User: The target is a bacterial ester cyclase.

Target sequence: MTNKEIVTQFFMDGYVHLNFNNLLNIIAEDYLDHSPCAARSNKECIDILKNTAANFSNMQIKICDLIEETDKVAVRVLFSCKHTGVIFNIPATNKNIQFEALEIFRISNGKIVESWGYWPDMSIKEQVMS

Starting minibinder: MKVSKEEIKKLVRSLPIMPGGGHLAYLEAAEAIYTKDFDAEDVAEVLLKQAPVYKLIFVRLLEDLVEEEGNPFAAETLRLVEERER

Expert: All structures here are models, and the effects on binding are estimates from them, untested by experiment.

User: What does K10N do to the starting design in the first trial?

Expert: It leaves predicted binding about the same. Lys10, in the binder's first helix, only grazes the target's Asn89, whereas Asn10 hydrogen-bonds to it. The bond brings no evident benefit, perhaps because water serves these polar groups equally well. The starting design stays.

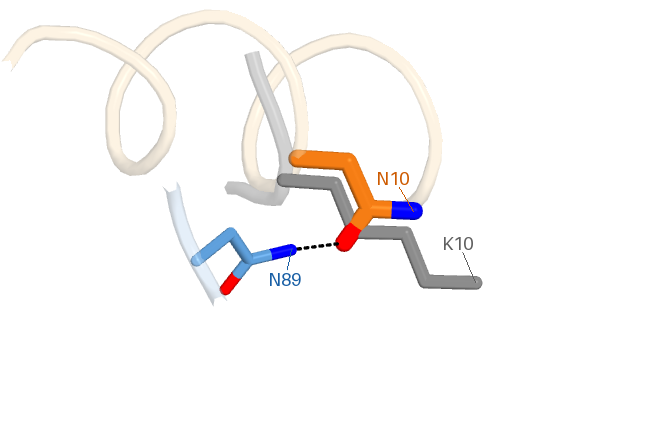
K10N beside the target's Asn89, with the old side chain gray, the new one orange and target residues blue. The close-ups each come from a single predicted structure, whose polar contacts are dashed; the text follows the consensus of the predictions, so the two can differ.

User: What about G20Y+H23N, in the binder's loop?

Expert: The pair is predicted to diminish binding and is dropped. Gly20 hydrogen-bonds through its backbone to the target's Ser35 and Trp119; Tyr20 instead rests against Gly117 and Trp119. His23 lies against the target's Pro36 and Tyr118 and bonds to Gly117 and Asp121, while Asn23 makes only glancing contact. Losing these hydrogen bonds probably loosens the loop, though either change could be responsible.

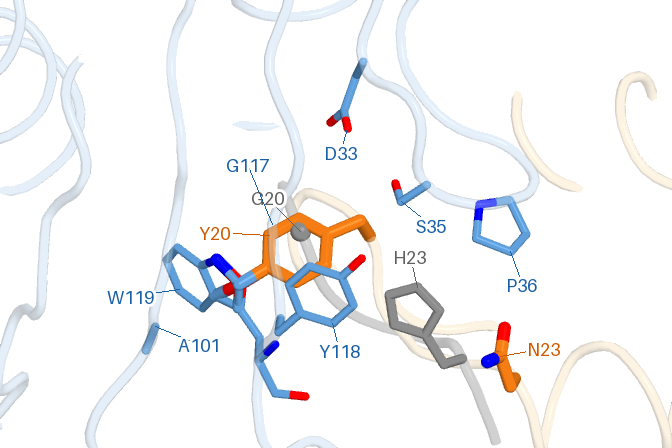
G20Y+H23N with target residues including Ser35, Pro36, Gly117, Tyr118 and Trp119.

User: How does R60H fare, in the fourth helix?

Expert: It comes out ahead in the prediction and becomes the best design so far. Arg60 forms a salt bridge with the target's Glu44, but also puts positive charge beside the target's Arg40. His60 hydrogen-bonds to Glu44 and the backbone of Ala38 while fitting against Cys37 and Arg40. The binder's Asp64 also gains a salt bridge with Arg40. A mostly neutral histidine plausibly relieves the repulsion while still satisfying polar partners.

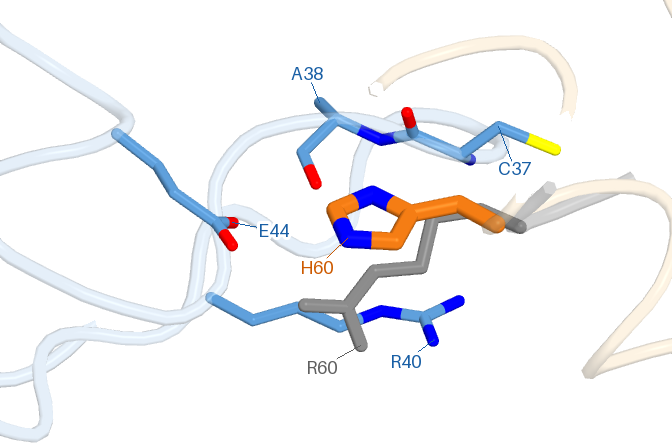
R60H among the target's Cys37, Ala38, Arg40 and Glu44.

User: And K10A+H60V on that design?

Expert: This variant is less likely to bind, by the model, so His60 stays. Ala10, like the lysine, hardly reaches the target's Asn89. Val60 touches the target's Ala38, but its side chain cannot make histidine's hydrogen bonds. That seems the likelier cost, although the binder's Arg13 also loses its hold on Asn89 and the changes are not separated.

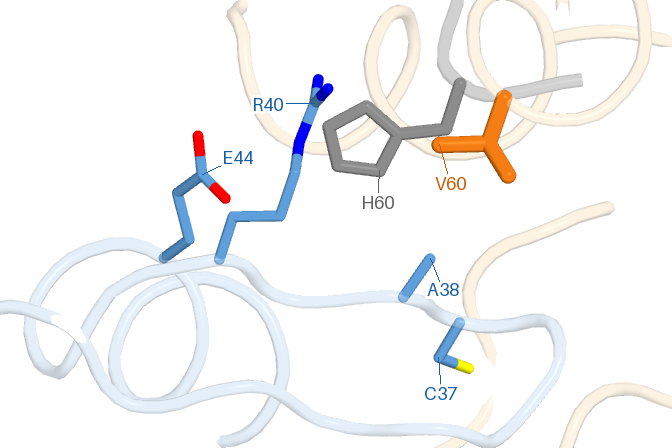
H60V with the target's Cys37, Ala38, Arg40 and Glu44.

User: What happens with M18S+G20F?

Expert: It ranks worse in the prediction and is set aside. In the binder's loop, Met18 nestles against the target's Ile87, Trp119 and Ile124, contacts that little Ser18 gives up. Phe20 reaches the target's Phe56, Phe99, Trp119 and Ile124, but Gly20's backbone bonds vanish. New hydrophobic contact apparently does not repay the combined losses.

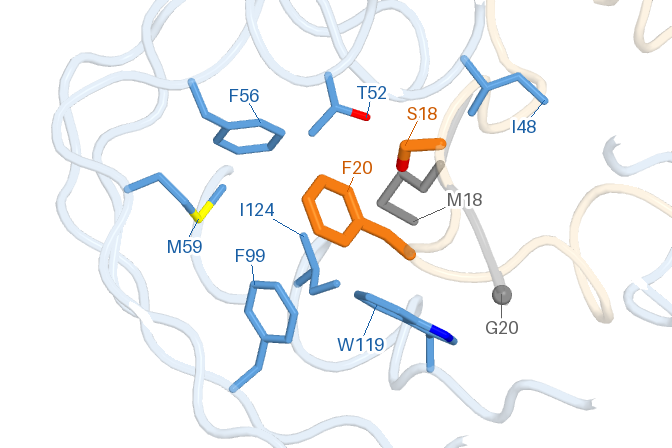
M18S+G20F, with the old binder laid onto the new pose, near the target's Thr52, Phe56, Phe99, Trp119 and Ile124.

User: How about S14Q+E63W?

Expert: That pair is predicted to bind worse and is not kept. Position 14, in the first helix, only skims the target's Phe88 and Asn89 with either side chain. In the fourth helix, Glu63 has a salt bridge with the target's Arg40, which Trp63 scarcely meets. Depriving Arg40 of a polar partner may explain the decline.

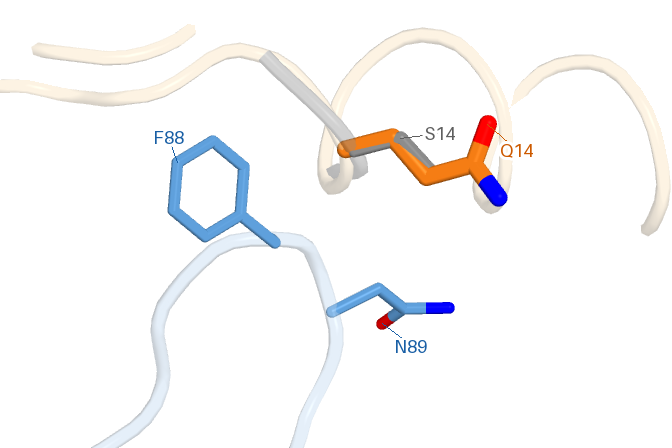
S14Q next to the target's Phe88 and Asn89.

User: What does H60F do?

Expert: It is predicted to diminish binding sharply, and histidine is retained. Phe60 leans on the target's Pro36 and Ala38, losing the hydrogen bonds to Ala38 and Glu44 and the fit against Cys37 and Arg40. A ring alone seems insufficient here, since phenylalanine lacks the nitrogens that let histidine pair with polar surroundings.

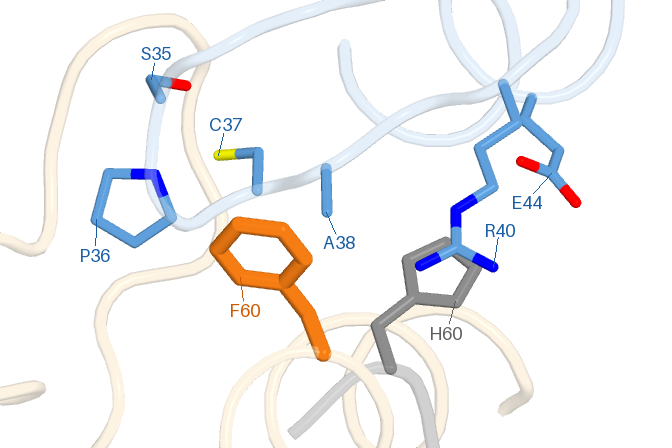
H60F beside target residues including Pro36, Ala38, Arg40 and Glu44.

User: And L56M+I57V, in the same helix?

Expert: Together they are predicted to boost binding, giving a new best design so far. Leu56 touches the target's Glu44, and the longer, flexible Met56 reaches Ile48 as well. Ile57 sits against the target's Cys37 and Ile48, while the smaller Val57 just brushes Cys37. Contact with Ile48 thus passes between neighbors, possibly for a more comfortable fit, but neither change can be credited alone.

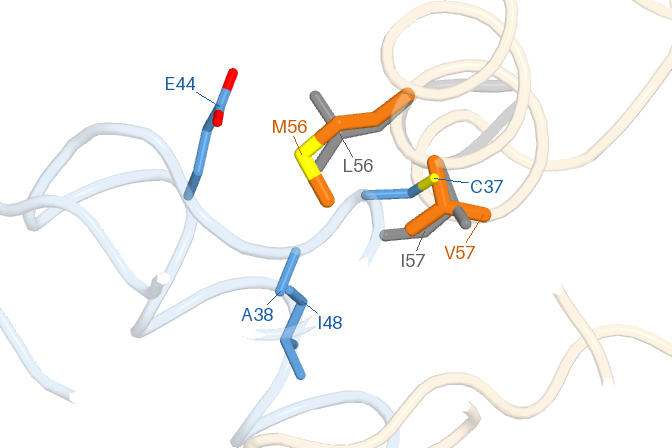
L56M+I57V with the target's Cys37, Ala38, Glu44 and Ile48.

User: What comes of A25L+H60N?

Expert: It comes out behind in the prediction and is dropped. In the second helix, Leu25 adds contact with the target's Phe88, Asp121, Met122 and Lys125, where alanine had almost none. Asn60 keeps the bond to the target's Ala38 but loses those to Cys37 and Glu44. The backbone bond between the binder's Gly20 and the target's Trp119 also goes. These losses may outweigh the added packing.

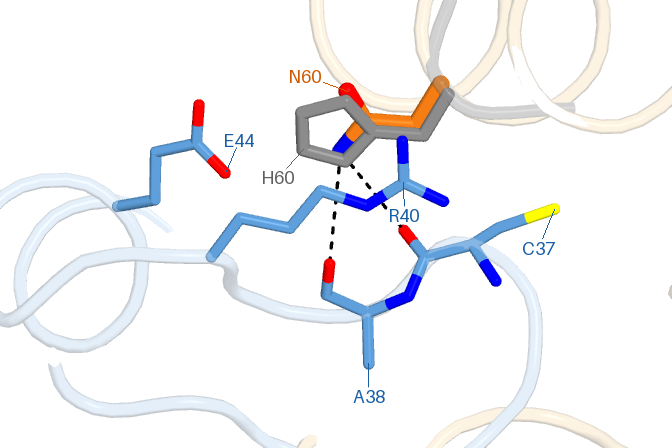
H60N among the target's Cys37, Ala38, Arg40 and Glu44.

User: What about K10S+D64Q?

Expert: The prediction is essentially level, and the best design so far stands. Ser10 stays as marginal to the target's Asn89 as lysine is. Gln64, in the fourth helix, gives up aspartate's salt bridge with the target's Arg40 and finds no lasting partner. That bridge looks dispensable, perhaps because the binder's Glu63 remains available to Arg40.

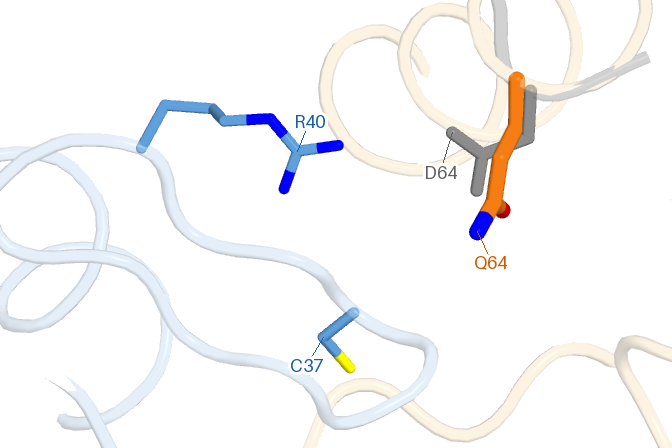
D64Q near the target's Cys37 and Arg40.

User: How does G21H do, back in the loop?

Expert: It is predicted to bind worse, so it is not adopted. Gly21 makes little contact, whereas His21 settles against the target's Pro36 and Tyr118. The binder's His23 already uses that surface and now loses Tyr118, while its Gly20 loses the backbone bond to the target's Trp119. The new ring seems to compete with an existing anchor.

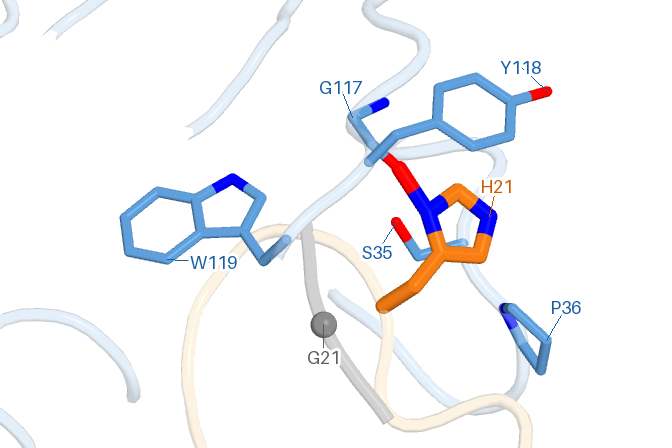
G21H with the target's Ser35, Pro36, Gly117, Tyr118 and Trp119.

User: And I17L+L61F?

Expert: The model ranks this pair worse, and it is discarded. The loop's Ile17 lies against the target's Ile48 and Asn51. Leu17 loses Ile48, and its backbone bond shifts from Asn51 to Thr52. Phe61, in the fourth helix, touches the target's Cys37 just as leucine does. Isoleucine's branching may suit position 17 better, though a cost from the bulkier Phe61 cannot be excluded.

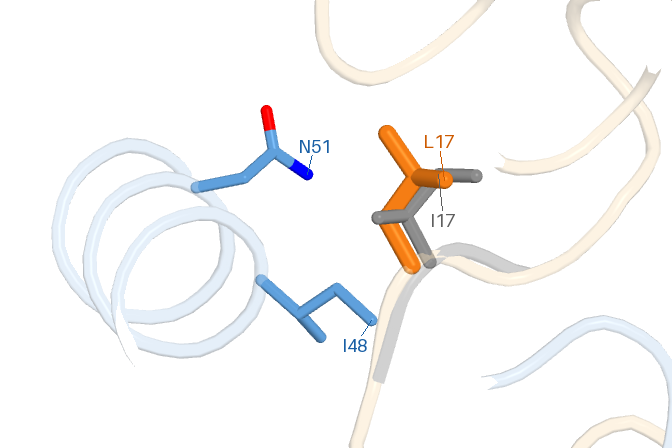
I17L beside the target's Ile48 and Asn51.

User: What is the result of G21I+E63Q?

Expert: This design is more likely to bind, by the model, and becomes the best design so far. Ile21 rests on the target's Phe88 and Asp121, away from the surface used by the binder's His23. The binder's Met18 shifts from the target's Asp121 and Ile124 toward Thr52 and Phe56. Gln63 replaces the salt bridge to the target's Arg40 with a hydrogen bond. The new loop packing may help while glutamine keeps Arg40 partnered, but their separate shares are unknown.

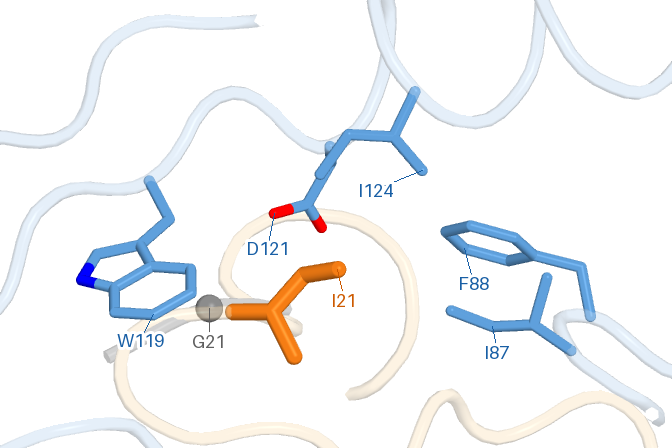
G21I with the target's Ile87, Phe88, Trp119, Asp121 and Ile124.

User: What does I17K do to that design?

Expert: It falls far behind in the prediction, so Ile17 stays. Lys17 still touches the target's Asn51 and bonds through its backbone to Asn51 and Thr52, but it loses Ile48, as leucine did. The binder's Gly20 also loses its bond to the target's Ser35. Putting a charge where hydrophobic side chains met probably adds to the cost.

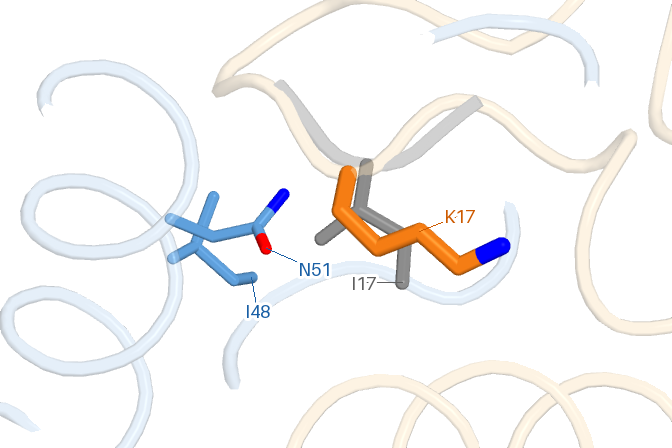
I17K next to the target's Ile48 and Asn51.

User: How about H23Y?

Expert: It is predicted to diminish binding and is not carried forward. Tyr23 preserves histidine's contacts with the target's Pro36 and Tyr118 and the bond to Gly117, and also touches Ser35. However, its backbone no longer bonds to the target's Asp121, a loss also seen with Asn23. Histidine may be the size that allows all these interactions at once.

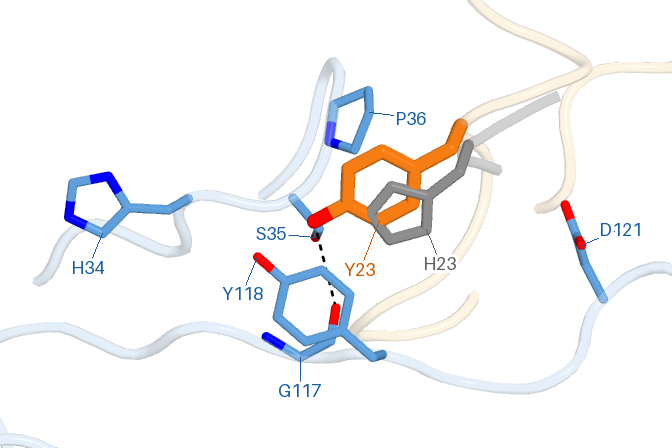
H23Y with target residues including Ser35, Pro36, Gly117, Tyr118 and Asp121.

User: What about H60F, now on the best design so far?

Expert: It again ranks far worse in the prediction, and His60 remains. The model cannot place this variant reliably, so its contacts cannot be interpreted. Removing histidine's hydrogen bonds to the target's Cys37, Ala38 and Glu44 is a plausible cause.

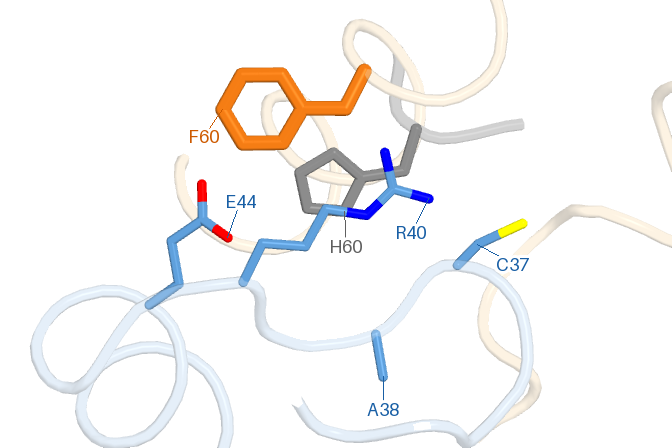
H60F, with the variant laid onto the earlier design's pose, near the target's Cys37, Ala38, Arg40 and Glu44.

User: And L24K+Y26E, in the second helix?

Expert: The pair is less likely to bind, by the model, and is dropped. Leu24 lies against the target's Met122 and bonds through its backbone to Asp121, while Lys24 holds no stable contact. Tyr26 covers the target's Pro36 and Cys37, but Glu26 keeps only Pro36. Charged side chains appear poorly suited to these largely nonpolar spots.

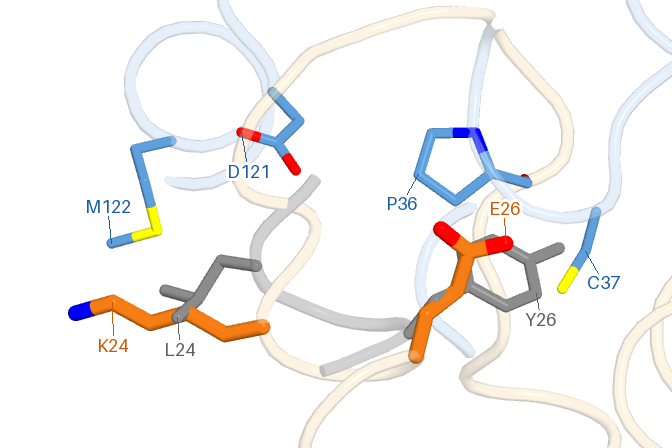
L24K+Y26E with the target's Pro36, Cys37, Asp121 and Met122.

User: Which design is best overall, and what does this target want from a binder?

Expert: The best carries G21I+L56M+I57V+R60H+E63Q. It is predicted to bind far better than the start, with a confidently modeled interface.

Final sequence: MKVSKEEIKKLVRSLPIMPGIGHLAYLEAAEAIYTKDFDAEDVAEVLLKQAPVYKMVFVHLLQDLVEEEGNPFAAETLRLVEERER

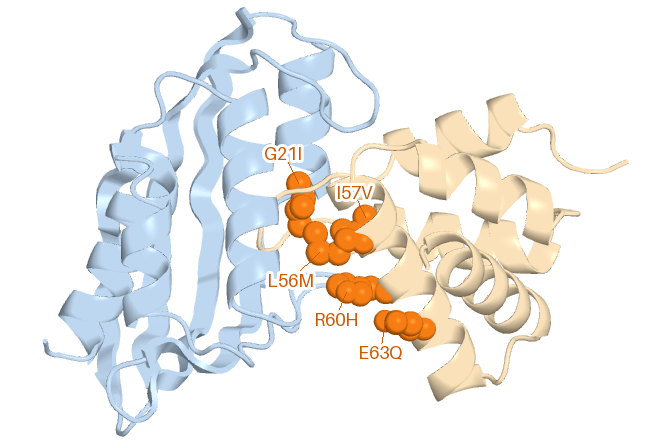
The whole final complex, with the target pale blue, the binder pale orange and side chains that differ from the start as orange spheres.

The predictions favor a binder loop that combines hydrophobic packing with backbone hydrogen bonds. Its Ile17 meets the target's Ile48, Met18 meets Phe56 and Trp119, and Ile21 meets Phe88. Glycine at 20 preserves backbone bonds to the target's Ser35 and Trp119, and histidine at 23 links Pro36, Gly117, Tyr118 and Asp121. Just beyond, the binder's Leu24 and Tyr26 cover the target's Met122 and Pro36.

In the fourth helix, the predictions favor histidine at 60, bonding to the target's Glu44 and nearby backbone without setting a positive charge against Arg40. They also favor Met56 paired with the smaller Val57, and a polar partner for Arg40 at 63, which need not be charged. Positions 10 and 64 appear more tolerant.

The clearest things to avoid are lysine at 17 and phenylalanine at 60. Histidine at 21 and tyrosine at 23 are also disfavored, as are, on the evidence of paired changes, bulky rings at 20 and charges at 24 and 26. Added contact tends not to pay off in these models when it displaces the loop's existing hydrogen bonds.